Designing a nanobody against ZnuC

The target is the zinc import ATP-binding protein ZnuC from Urinicoccus: MTALSIKNLTFSYGDQDLLRDLSMEVQKGDLALLLGENGSGKSTLLKCILGLLPYQGQIKIFDREVTKNMDLSSISYVPQQGDQINLSFPINVLEYVLLGLYQSFNFFKQPSRTNKARALDILEDLGLASLASQPVQTLSGGQRQRVFIAQALVKNPRLLILDEPTVGIDSHHLASFKELLAQLRGDRDLTILMVTHDPDFKNLPDAQVYMLSRGVLSHG

The starting nanobody, numbered sequentially rather than by an antibody scheme: QVQLVESGGGSVQAGGSLRLSCAASGNTSSVKSYGWFRQGPGKEREGVASIRTGSGDTYYTDSVKGRFTISQDNAKNTIYLQMNSLKPEDTAMYFCAGKDKSSLGRLRPDKYDYWGRGTQVTVSS

All structures here are computed, and each mutation's effect is inferred from those predictions rather than measured.

1. K32I/S103H is predicted to weaken binding relative to the starting design, our parent. The nanobody's Lys32, in CDR1, forms a salt bridge with target Glu124, which isoleucine cannot do, while Ser103 in CDR3 only grazes target Asp125. The variant has no reliable pose, so blaming the lost charge is an inference.

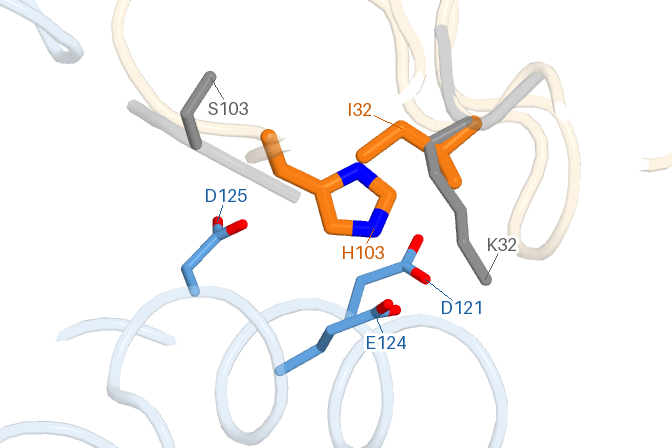
K32I/S103H overlaid on the parent's pose near target Asp121, Glu124 and Asp125, with old side chains gray, new ones orange and target residues blue. Dashes in these pictures mark polar contacts in a single prediction; the description keeps to bonds found in a majority of the models.

2. S55R/S102K/R106D is a poorer predicted binder. In the parent, Ser55 of CDR2 hydrogen-bonds to target Asp121, and Ser102 of CDR3 to the backbone of target Glu124. Long replacements may fit badly, and Asp106 would bring a like charge toward target Asp187, but the modelled complex is too uncertain to tell.

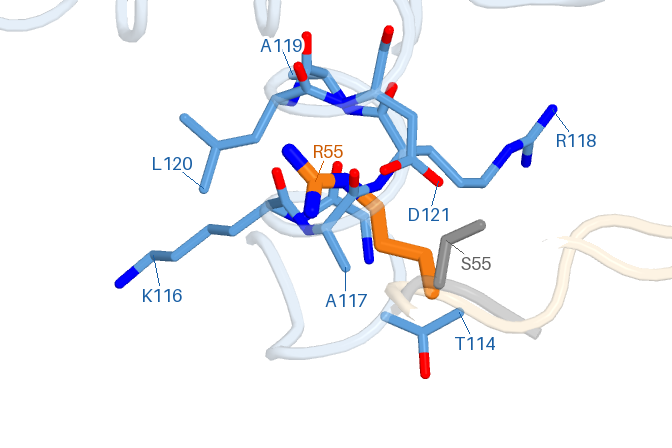
S55R overlaid on the parent's pose near target Ala117, Arg118 and Asp121.

3. S103R/R106V is predicted to be deleterious. The parent's Ser103 and Arg106 merely brush target Asp125 and Asp187, respectively. The variant cannot be placed with confidence, and such faint contacts do not explain the result.

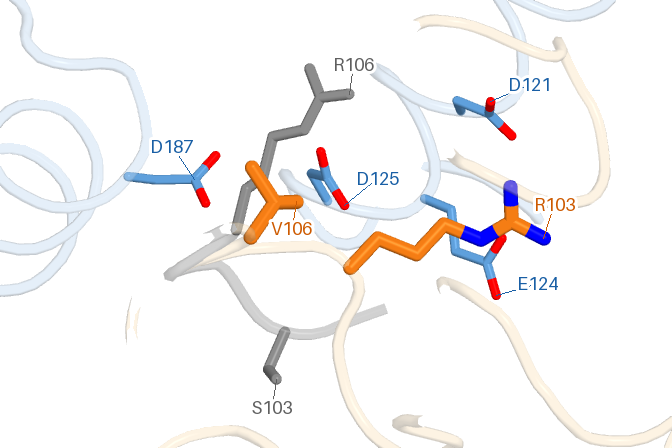
S103R/R106V overlaid on the parent's pose near target Asp125 and Asp187.

4. G54R/L107F is predicted to strengthen binding greatly and becomes the parent. Gly54 in CDR2 hardly reaches the target, whereas Arg54 lies against target Ala117, Leu120 and Asp121 and forms salt bridges with Asp121 and Glu124. A long, positive side chain plausibly suits this acidic helix. Phe107 only skims target Gly186 and Asp187. The pose also shifts: the nanobody's Arg52 gains bridges to target Asp121 and Glu124, its Arg106 bonds to the backbone of target Asp187, and framework Asp62 loses a bridge to target Lys28. Neither mutation is tested alone.

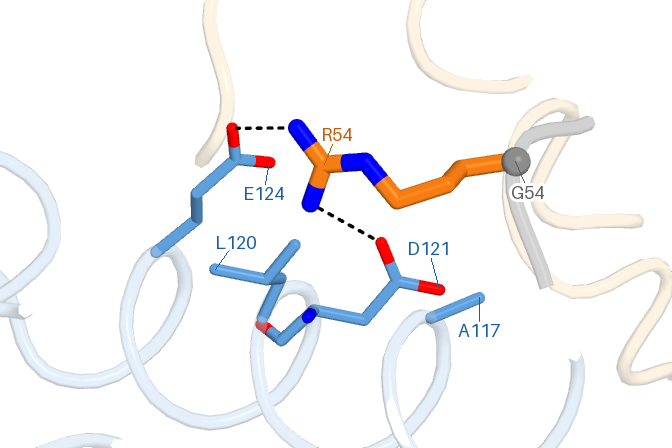
G54R with target Ala117, Leu120, Asp121 and Glu124.

5. R52M/S55K/R106H is predicted to impair binding severely. The parent's Arg52 pairs with target Asp121, Glu124 and Asp125, and its Arg106 with target Asp187. Methionine and a mostly neutral histidine would forfeit these salt bridges, and lysine may crowd the site of Ser55. No dependable pose emerges to check either idea.

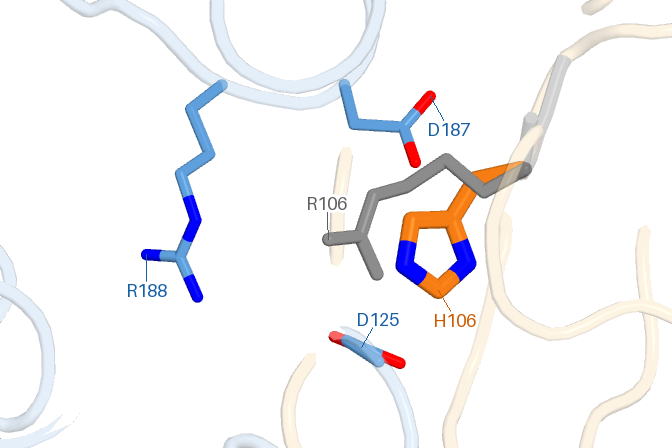
R106H overlaid on the parent's pose near target Asp125, Asp187 and Arg188.

6. L104N/R106H gives a poorer predicted binder. Leu104 in CDR3 nestles among target Asp125, Gln183, Leu184 and Asp187, while asparagine keeps only Gln183, hydrogen-bonding to its backbone. His106 loses arginine's hold on target Asp187, and the pose moves. The new bond apparently cannot repay the lost packing and charge pairing.

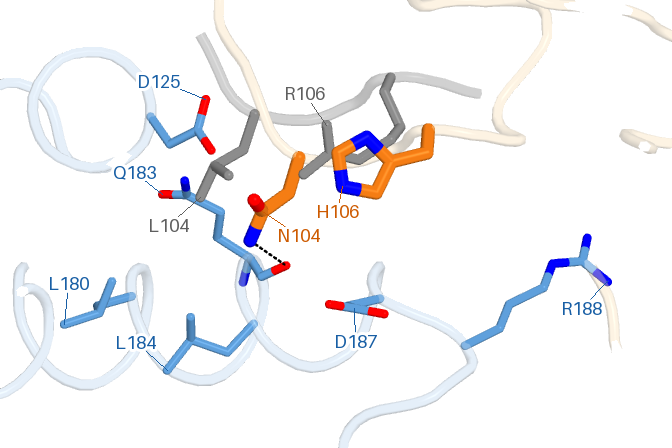
L104N/R106H with target Asp125, Gln183, Leu184 and Asp187.

7. R52K/R54K/S55Q is predicted to be strongly deleterious. Charge is conserved, yet no convincing pose remains. Lysine may be less able than arginine to span several target carboxylates, or glutamine may be too large where Ser55 meets target Ala117 and Arg118.

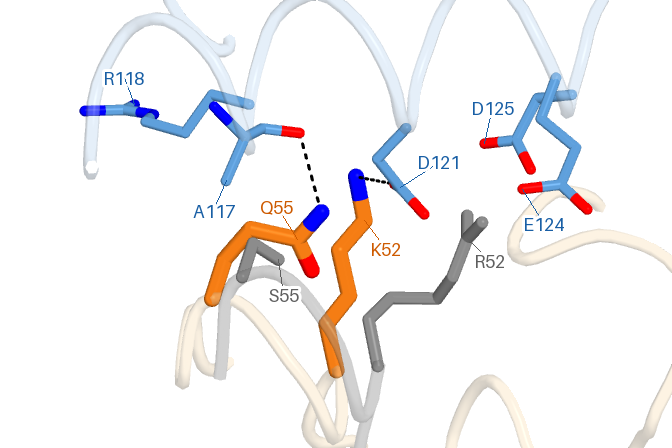
R52K/S55Q with target Ala117, Arg118, Asp121, Glu124 and Asp125.

8. D57A/S102D/L104P is a far poorer predicted binder. Alanine removes the salt bridge between Asp57 in CDR2 and target Arg118. Asp102 puts an acid where serine bonds to target Glu124, and proline replaces the packing side chain of Leu104 while constraining CDR3. The pose is unresolved, and any of these could contribute.

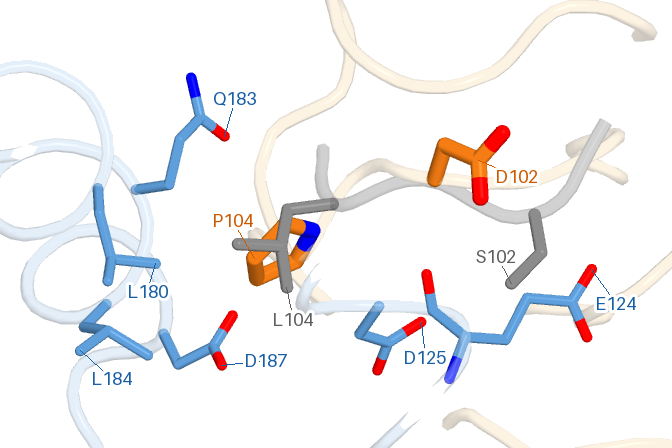
S102D/L104P with target Glu124, Asp125, Gln183 and Leu184.

9. R54M/D57W is predicted to weaken binding sharply. Met54 loses the bridges to target Asp121 and Glu124 and scarcely meets the helix. Trp57 reaches target Val154, Lys155 and Asn156 and still rests on Arg118, but without a salt bridge. Wider packing seems a poor exchange for complementary charges here.

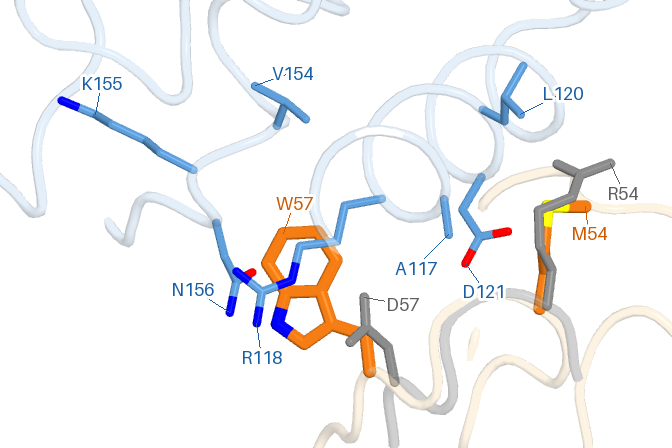
R54M/D57W with target Arg118, Asp121, Val154, Lys155 and Asn156.

10. T58A/G105Y is a much better predicted binder and is carried forward. Gly105 offers only a backbone hydrogen bond to target Asp187, whereas Tyr105 lies against target Gln183 and Gly186. The nanobody's Phe107 now contacts target Asp187 and bonds to it through its own backbone, and Asp62 regains its bridge to target Lys28. Some contacts go, including the bridge from Arg52 to target Glu124. Position 58 has no stable contact before or after, so the aromatic ring is the likelier cause, though it is not isolated.

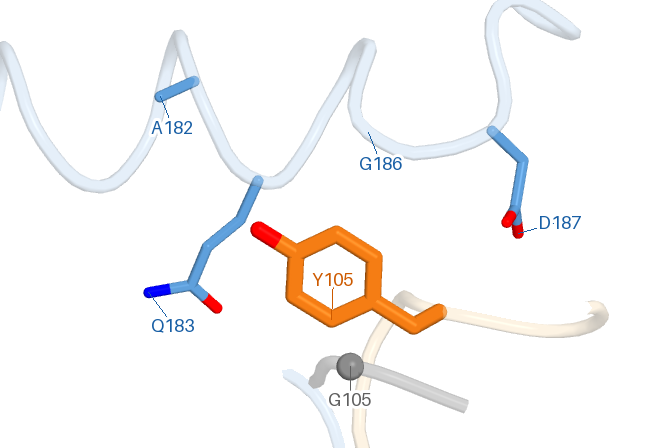
G105Y with target Ala182, Gln183, Gly186 and Asp187.

11. S103N/Y105L/R106L is predicted to impair binding. Leu105 keeps contact with target Gln183 but loses Gly186, and Leu106 retains the backbone bond to target Asp187. Asn103 trades a backbone bond to target Asp125 for a hydrogen bond to target Asp121, which loses its bridge to the nanobody's Arg52. Reduced packing and disturbance of CDR2 are both plausible costs.

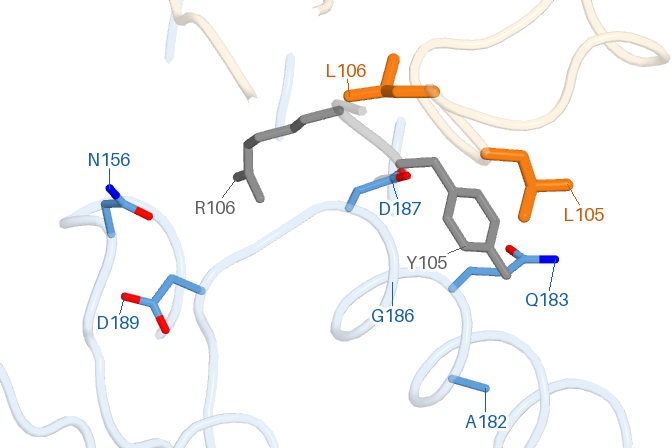
Y105L/R106L with target Gln183, Gly186 and Asp187.

12. R52K/K99E/D100L is predicted to be beneficial, giving a new parent. Lys52 still rests on target Asp121 but bridges only to Asp125. CDR3 positions 99 and 100 make no lasting target contact in either form. Further along that loop, Leu104 gains a backbone bond to target Arg188, and Arg106 engages target Asn156 and Arg188, while Arg54 and Ser103 each lose a hydrogen bond. The benefit may be indirect, but the contacts do not settle its source. Lysine is tolerated at 52 here, which suggests that the other mutations drive the loss in step 7.

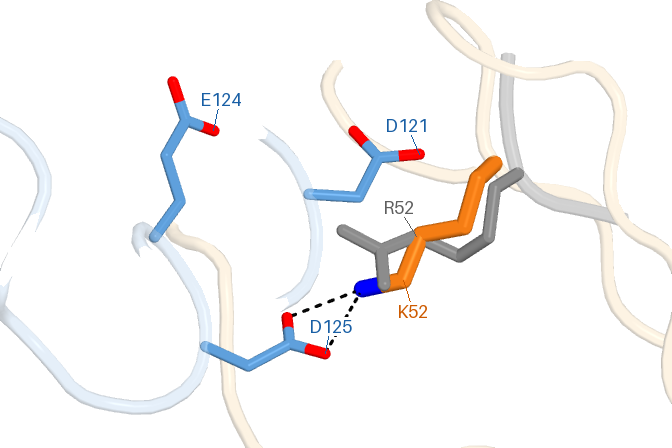
R52K with target Asp121, Glu124 and Asp125.

13. S102R/S103H/L104S is predicted to weaken binding greatly. Arg102 replaces serine's hydrogen bond with salt bridges to target Asp121, Glu124 and Asp125, and position 103 stays marginal. Ser104 bonds to target Gln183 but gives up leucine's packing against Asp125, Leu126, Gln183 and Leu184. As in step 6, lost nonpolar contact may be the cost, and extra bridges to acids that already have partners may add little.

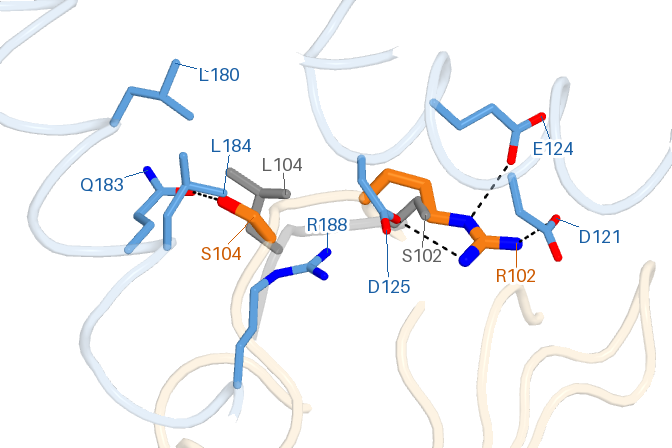
S102R/L104S with target Asp121, Glu124, Asp125, Gln183 and Leu184.

14. K52Y/R54W yields a much poorer predicted binder. The aromatic residues remove the CDR2 charges that pair with target Asp121, Glu124 and Asp125, and no trustworthy pose is found. Lost charge, added bulk or both could be responsible.

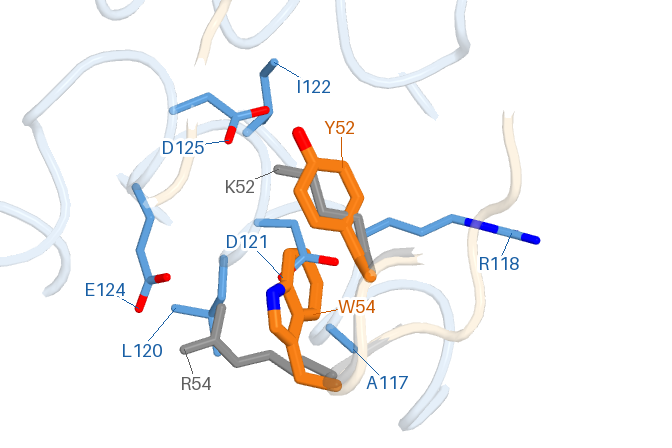
K52Y/R54W overlaid on the parent's pose near target Asp121, Glu124 and Asp125.

15. S102N/F107L is predicted to be deleterious. Asn102 hydrogen-bonds to target Glu124 instead of Asp125. Leu107 preserves the backbone bond to target Asp187 but lacks phenylalanine's packing against it. The ring may therefore matter, although the two mutations are not separated.

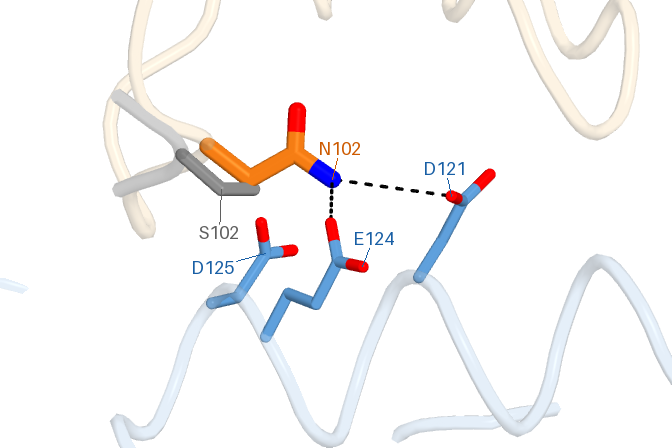
S102N with target Asp121, Glu124 and Asp125.

The best design comes from step 12 and is a far better predicted binder than the start. It carries R52K/G54R/T58A/K99E/D100L/G105Y/L107F: QVQLVESGGGSVQAGGSLRLSCAASGNTSSVKSYGWFRQGPGKEREGVASIKTRSGDAYYTDSVKGRFTISQDNAKNTIYLQMNSLKPEDTAMYFCAGELKSSLYRFRPDKYDYWGRGTQVTVSS

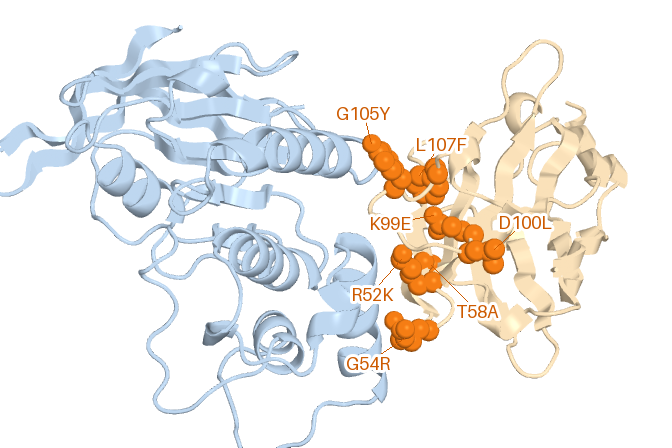
The final complex, with the target pale blue, the nanobody pale orange and side chains that differ from the start as orange spheres.

The predictions favor a binder that meets target Asp121, Glu124 and Asp125 with positive side chains: lysine at 32, lysine or arginine at 52, and arginine at 54. Alongside these, they favor small hydrogen-bonding serines at 55 and 102, and an aspartate at 57 facing target Arg118. In CDR3 they favor Leu104 against target Leu126 and Leu184, with aromatic rings at 105 and 107 flanking Arg106 along the target stretch from Gln183 to Arg188.

Because the mutations come in groups, these preferences remain inferences. The predictions argue against neutralizing the CDR2 charges, enlarging the interface serines, or putting a polar residue or proline at 104, even when a variant gains contacts elsewhere.